User: A phenylalanine sits on a loop beside an otherwise largely helical site on the tellurite resistance protein TerB from Mucilaginibacter. How does this minibinder meet that site?

Target: MYQRDYILNEARKFAQLLARLMGLKVDGDDVTFRQEFNAALQAEYDIAAETLLTLDEDAFTQHIENATYSPEKLNALGQLLYVYAEPLEQNDDTRLLLKKVLIIFDALERKHHFQAFENIARRNDILRFLN

Starting binder: SALDEIIEYLEKGIEIARSLGPKKRKDLAKIVLTAASVFLTMVLGAYYEYGELDDEDVKRKIRRIIELLMELQKLKQ

Predicted starting complex, target first:
Amino acid sequence: MYQRDYILNEARKFAQLLARLMGLKVDGDDVTFRQEFNAALQAEYDIAAETLLTLDEDAFTQHIENATYSPEKLNALGQLLYVYAEPLEQNDDTRLLLKKVLIIFDALERKHHFQAFENIARRNDILRFLN
Amino acid sequence: SALDEIIEYLEKGIEIARSLGPKKRKDLAKIVLTAASVFLTMVLGAYYEYGELDDEDVKRKIRRIIELLMELQKLKQ
Repeated sequence: MYQRDYILNEARKFAQLLARLMGLKVDGDDVTFRQEFNAALQAEYDIAAETLLTLDEDAFTQHIENATYSPEKLNALGQLLYVYAEPLEQNDDTRLLLKKVLIIFDALERKHHFQAFENIARRNDILRFLN
Repeated sequence: SALDEIIEYLEKGIEIARSLGPKKRKDLAKIVLTAASVFLTMVLGAYYEYGELDDEDVKRKIRRIIELLMELQKLKQ
């Protein structure tokens, strides 16, 4: 059961991080948001936010395929990228970022057999936005 | 348990959200709903992996969480 408890602790950590970052967005504290977002990516994903955000779709797909992220970390990354993208605006950077979120959802389903109803709803919202 | 933590978080979030004006209520409801949904999804994945979803206590808590999520969704509107 140690692996189960590890997964549950990871889930708790990422839920708290998401709540914190969304709160910073609501408060309009863009400086602190970007700082904590980058710190989280460096601490948990060993990659700078600027590096991850500038990958094109093919490079991002390769990064996700080659990474050894657990399903919970990969799911959390998808949610983090979506929070970063909000509020959604019609521009190339936002569109690329949302495509990265879709790449994560596809990897979760294909590689980890991970299906979540919040991801299903979010995928539909993204597809509507990109259309 | 992780499910008890989710229930407590949702109950507290709903209580606080109801005490807020419409704009702040919708913002908080969105945050709580998103964080709890992610937490629940990952907990359910772990419980499925380790064969714990057939426990009647677990099922009861999941039903309670779904009720709380639906209530929070209404507050987000």

Expert: Mainly through its second helix, which touches that loop residue, Phe114, and runs along the target from Arg4 to Val26. Structures and outcomes alike are computed predictions, not laboratory measurements. Each trial edits the baseline, the best binder so far.

User: The first trial puts methionine in place of Phe39, which rests on target Ala11, Arg12 and Ala15, and proline in place of Ala46, which grazes target Ile7 and Leu8. Is predicted binding better, worse or the same?

Expert: About the same, so the baseline stays. Met39 keeps both alanines but loses Arg12, while Pro46 meets Ile7. Small gains and losses may cancel.

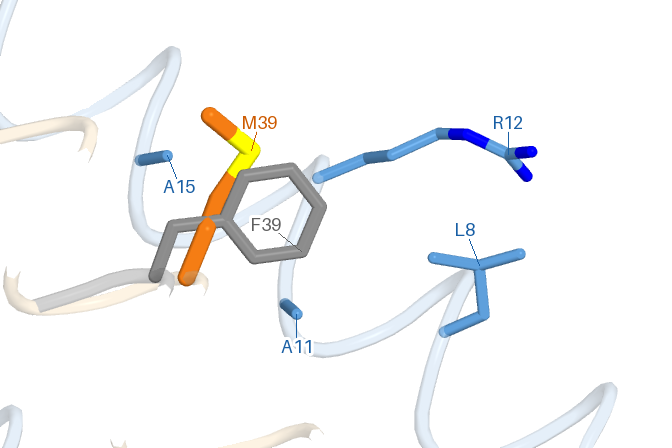
Methionine (orange) in place of Phe39 (gray), with target Leu8, Ala11, Arg12 and Ala15 in blue. Each close-up shows one of several predicted models, with close polar atoms joined by dashes; the text follows the consensus of the predictions, so the two can differ.

User: In the first helix, Ala2 touches target Leu8 and Glu5 forms a salt bridge with target Arg12. What consequence does leucine in place of each have?

Expert: Predicted binding becomes far weaker. Leu2 still touches Leu8, but Leu5 only brushes Arg12. Greasy side chains may suit these peripheral positions poorly, though the contacts hardly explain so large a drop.

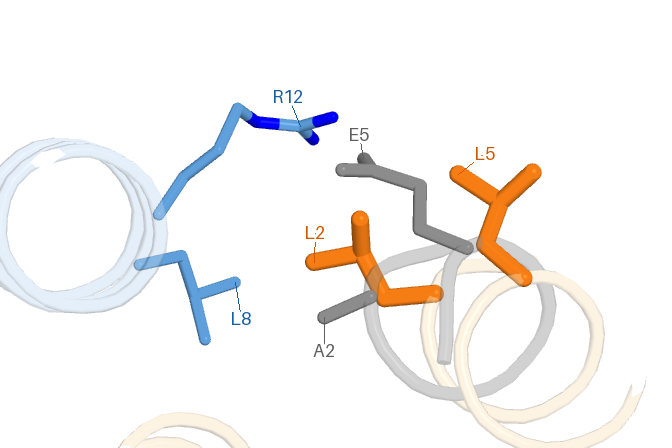
Leucines in place of Ala2 and Glu5, with target Leu8 and Arg12.

User: Were the binder to carry tryptophan in place of Phe39, over target Ala11, Arg12 and Ala15, and arginine in place of Glu49, which has no steady partner, how would it fare?

Expert: Likely better, and both edits enter the baseline. Trp39 covers the same residues, and Arg49 skims target Gln3, Ile7 and Glu72. The small alanines may welcome a broader ring, and Glu72 a positive neighbour, but neither edit is tested alone.

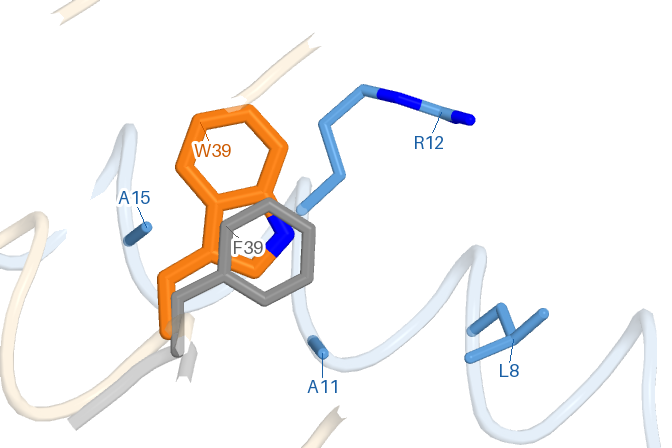
Tryptophan in place of Phe39, with target Ala11, Arg12 and Ala15.

User: Next come proline in place of Tyr9, which grazes target Ala19, glutamate in place of Asp27, on target Val26, and arginine in place of Glu52, a loop residue salt-bridged to target Arg4. Better, worse or the same?

Expert: Worse, as modelled. Pro9 has no steady contact, Glu27 scarcely reaches Val26, and Arg52 brings positive charge near Arg4. Repulsion could contribute, as could proline disturbing the first helix.

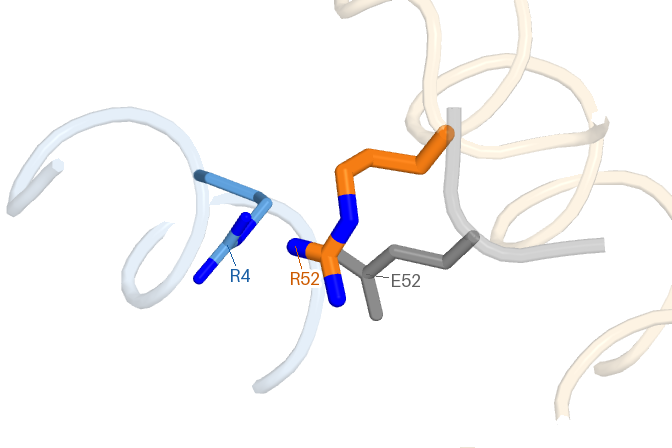
Arginine in place of Glu52, with target Arg4.

User: Thr41 hydrogen-bonds to target Glu118, Met42 lies against target Ala11 and Glu72, and Ala46 grazes target Ile7 and Leu8. What follows from serines in place of Thr41 and Met42, with valine in place of Ala46?

Expert: Predicted binding becomes stronger, and all three carry forward. Ser41 keeps the hydrogen bond, Ser42 makes only faint contact, and Val46 settles against Ile7 and Leu8. Filling that hydrophobic patch is a plausible reason, though the serines may contribute.

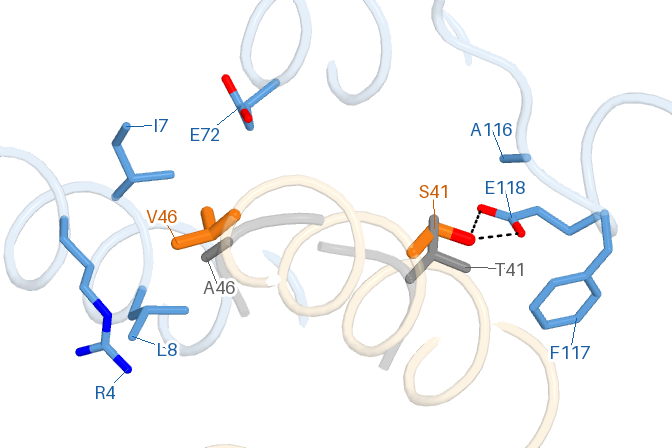
Serine in place of Thr41 and valine in place of Ala46, with target Ile7, Leu8 and Glu118.

User: How would the binder fare with serine in place of Asp27, on target Val26, and methionine in place of Ile31, on target Ala19 and Met22?

Expert: Likely worse than the baseline. Ser27 only brushes Val26, Met31 shifts to target Met22 and Gly23, and binder Lys30 comes off Met22. Packing at this end of the helix seems to loosen.

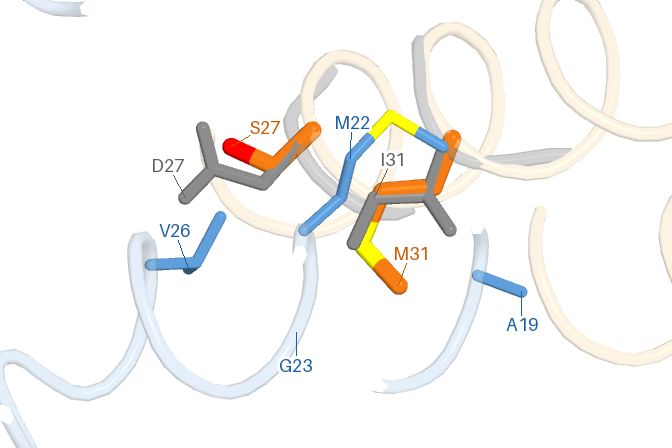
Methionine in place of Ile31 and serine in place of Asp27, with target Ala19, Met22, Gly23 and Val26.

User: Ser42 lightly touches target Ala11 and Glu72, and Gly45 has no steady contact. Is histidine in place of Ser42, with serine in place of Gly45, better, worse or the same?

Expert: Better in the prediction, making this the baseline. His42 nestles among target Glu72, Asn75, Ala76 and Phe114, hydrogen-bonding to Asn75. Ser45 bonds to Glu72 and touches Phe114. Together they appear to fill a partly polar pocket while satisfying its hydrogen-bonding groups.

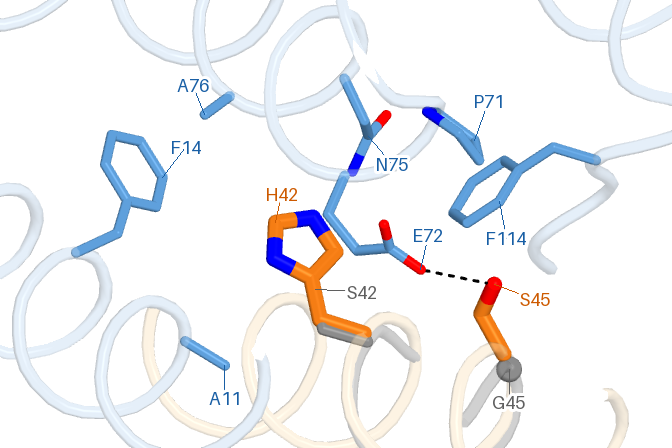
Histidine in place of Ser42 and serine in place of Gly45, with target Glu72, Asn75, Ala76 and Phe114.

User: What is the effect of glycine in place of Ser37, which skims target Glu118, and phenylalanine in place of Tyr50, which leans on target Arg4?

Expert: Predicted binding is essentially unchanged, so neither is kept. Both contacts persist, suggesting that neither hydroxyl matters much.

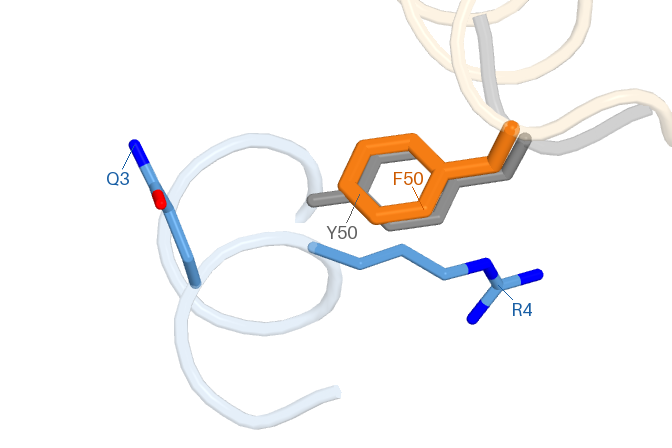
Phenylalanine in place of Tyr50, with target Gln3 and Arg4.

User: Ala2 touches target Leu8, Val38 meets target Phe14, Leu18 and Gln79, and Trp39 covers target Ala11, Arg12 and Ala15. How would glutamate in place of Ala2, methionine in place of Val38 and tyrosine in place of Trp39 fare?

Expert: Likely on par with the baseline, which stays. Glu2 pairs with target Arg4, Met38 also reaches target Ala15, Asn75 and Ala76, and Tyr39 hydrogen-bonds to Arg12. However, binder His42, Ser45 and Tyr47 lose contacts, perhaps offsetting those gains.

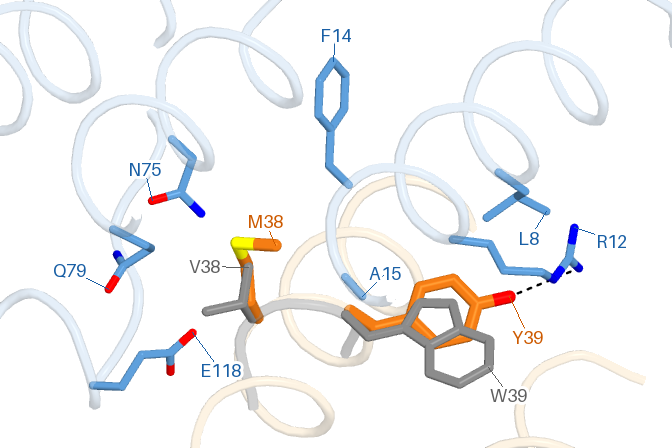
Methionine in place of Val38 and tyrosine in place of Trp39, with target Arg12, Phe14, Ala15 and Asn75.

User: Ile31 and Thr34 both touch target Met22, and Ile31 also meets target Ala19. Is valine in place of each better, worse or the same?

Expert: About the same by prediction, and neither is kept. The valines hold the same partners, so compact branched side chains seem sufficient here.

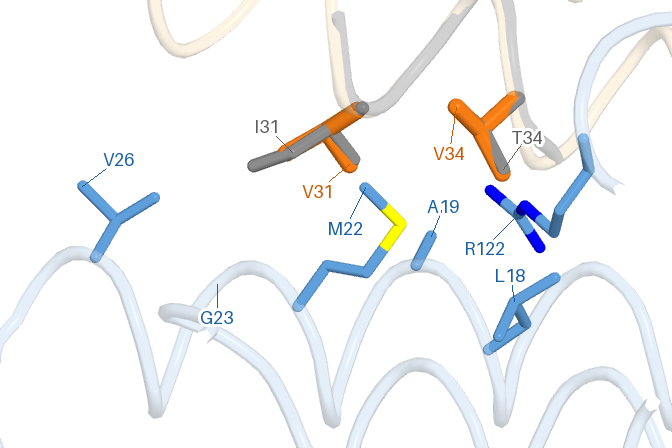
Valines in place of Ile31 and Thr34, with target Ala19 and Met22.

User: Lys30 rests on target Met22 and pairs with target Glu86, while Glu52 pairs with target Arg4. What do leucine in place of Lys30 and threonine in place of Glu52 do?

Expert: Computed binding hardly changes, and the baseline stands. Both salt bridges vanish, leaving glancing contacts, while binder Val46 reaches Arg4. These bridges may add little, as is common where water competes for the charges.

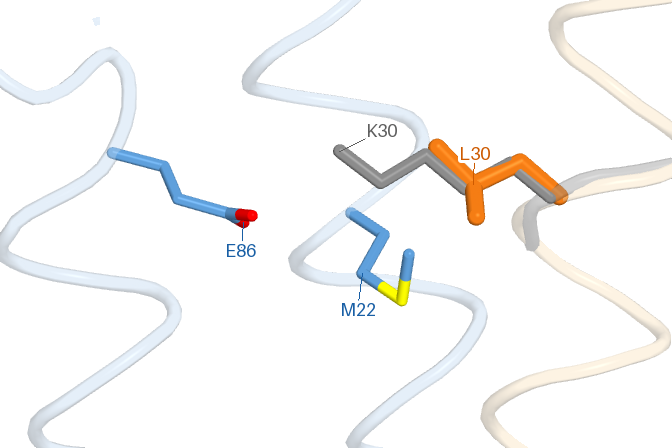
Leucine in place of Lys30, with target Met22 and Glu86.

User: Suppose the binder carries isoleucine in place of Val38, on target Phe14, Leu18 and Gln79, leucine in place of Trp39, on target Ala11, Arg12 and Ala15, and glycine in place of Glu52, paired with target Arg4. How would it fare?

Expert: Likely worse. Ile38 loses Leu18, Leu39 loses Arg12, and Gly52 cannot form the salt bridge. Since that bridge seems dispensable in the previous trial, poorer central packing is the likelier cause, although glycine could also loosen the loop.

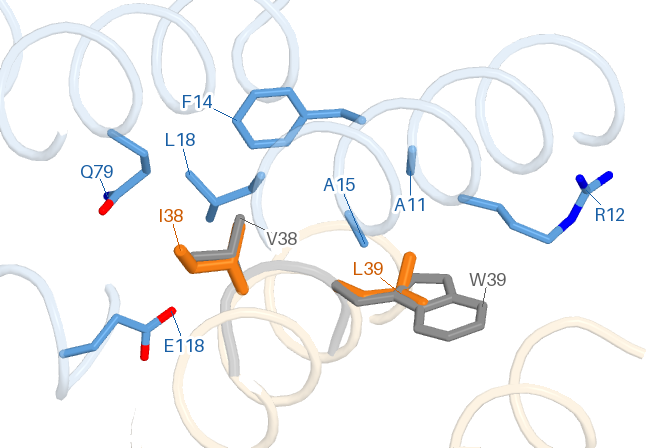
Isoleucine in place of Val38 and leucine in place of Trp39, with target Arg12, Phe14, Leu18 and Gln79.

User: Glu5 now only grazes target Arg12, and Glu52 bridges to target Arg4. Is lysine in place of Glu5, with leucine in place of Glu52, better, worse or the same?

Expert: About the same as modelled, so the baseline stays. Lys5 puts like charge near Arg12, and Leu52 lies against Arg4 without a bridge. Neither acid appears essential.

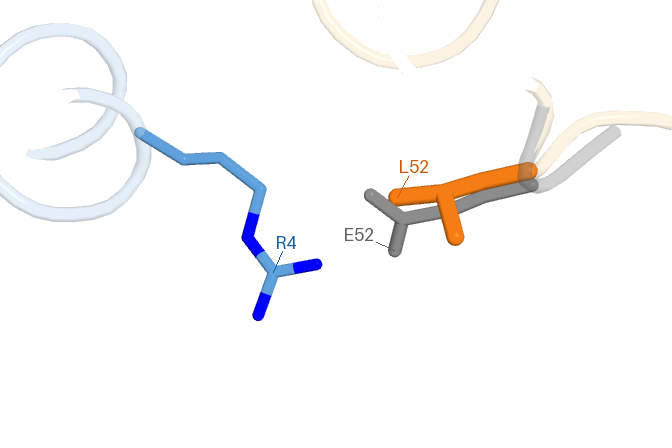
Leucine in place of Glu52, with target Arg4.

User: What results from leucine in place of Ile31, on target Ala19 and Met22, tyrosine in place of His42, bonded to target Asn75 in the pocket, and lysine in place of Glu52, paired with target Arg4?

Expert: Predicted binding becomes far weaker. Leu31 keeps its partners, but Tyr42 turns toward target Ala11 and Phe14, trading the Asn75 bond for one to the backbone of target Glu72. Binder Ser45 loses target Phe114, and Lys52 sits near the like-charged Arg4. An oversized ring and repulsion may share the blame.

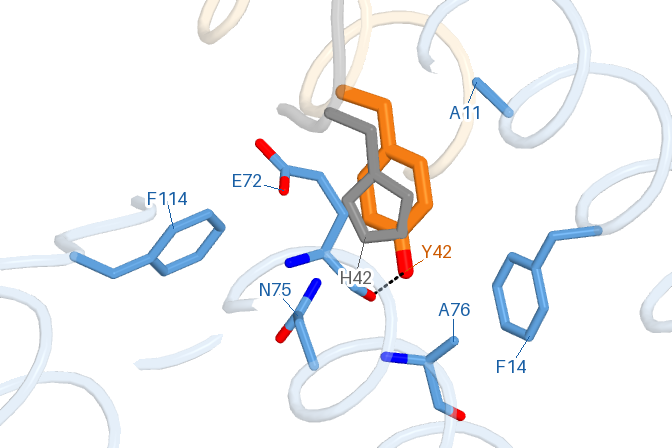
Tyrosine in place of His42, with target Ala11, Phe14, Glu72 and Asn75.

User: Trp39 covers target Ala11, Arg12 and Ala15, Ser41 bonds to target Glu118, and Tyr50 leans on target Arg4. How would phenylalanine in place of Trp39, proline in place of Ser41 and tryptophan in place of Tyr50 fare?

Expert: Likely far worse. Trp50 keeps Arg4, but Phe39 loses Ala15, and Pro41 gives up the hydrogen bond while touching target Phe114 and Ala116. Binder His42 also loses packing against target Asn75 and Ala76. A mid-helix proline may distort the binding face, compounding the smaller ring at position 39.

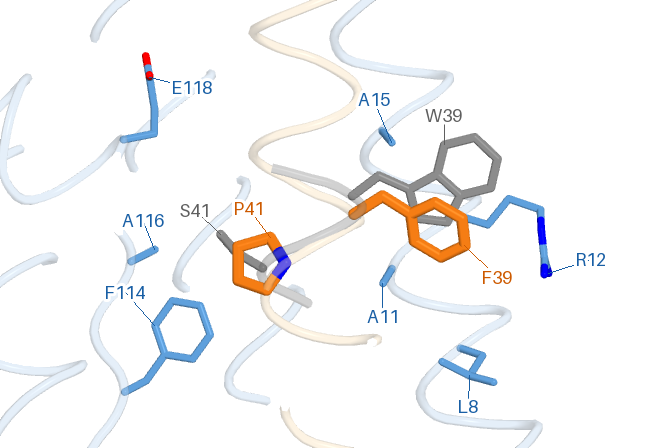
Phenylalanine in place of Trp39 and proline in place of Ser41, with target Ala15, Phe114, Ala116 and Glu118.

User: Val38 meets target Phe14, Leu18 and Gln79, while Val43 and Tyr47 touch target Leu8. Is the variant with isoleucine in place of Val38, phenylalanine in place of Val43 and aspartate in place of Tyr47 better, worse or the same?

Expert: Worse, by prediction. Ile38 again loses Leu18, Phe43 stays on Leu8, and Asp47 leaves it to pair with target Arg4. The new salt bridge probably fails to repay the lost hydrophobic contact.

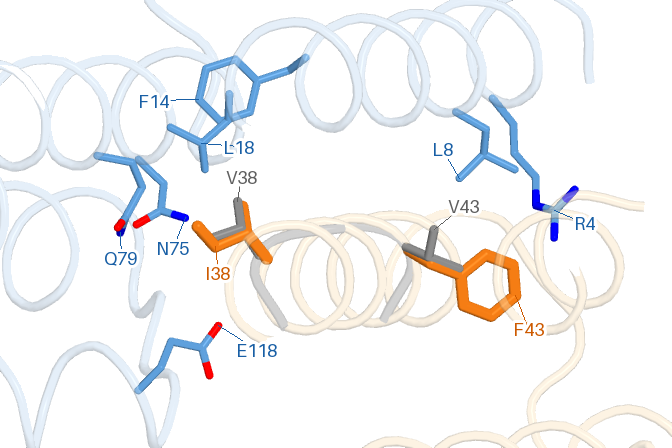
Isoleucine in place of Val38 and phenylalanine in place of Val43, with target Leu8, Phe14, Leu18 and Gln79.

User: Which design comes out best overall?

Expert: The one carrying Trp39, Ser41, His42, Ser45, Val46 and Arg49. It is predicted to bind far better than the start, with a confidently modelled interface in which Arg49 forms a salt bridge with target Glu72.

Final binder: SALDEIIEYLEKGIEIARSLGPKKRKDLAKIVLTAASVWLSHVLSVYYRYGELDDEDVKRKIRRIIELLMELQKLKQ

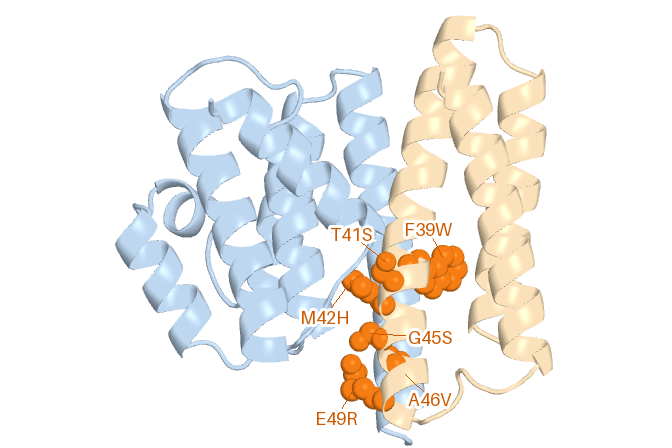
The final complex, with the target pale blue, the binder pale orange and side chains that differ from the start as orange spheres.

User: What does this target want from a binder?

Expert: The predictions favor an unbroken second helix with closely fitted side chains, though grouped edits leave individual credit uncertain. At its centre, they favor valine at 38 against target Phe14 and Leu18, and tryptophan at 39 over target Ala11, Arg12 and Ala15, with methionine and tyrosine a comparable pair. Hydrophobic residues at 43, 46 and 47 cover the target's Ile7 and Leu8 patch, and compact branched ones at 31 and 34 meet target Met22.

On the polar side, they favor a small hydroxyl at 41 for target Glu118, histidine at 42 for target Asn75 and Phe114, and serine at 45 and arginine at 49 for target Glu72.

The outer salt bridges from binder positions 30 and 52 appear optional. Designs predicted to be weaker suggest avoiding positive charge at 52, proline at 9 or 41, tyrosine at 42, isoleucine at 38, paired leucines at 2 and 5, and serine at 27 together with methionine at 31.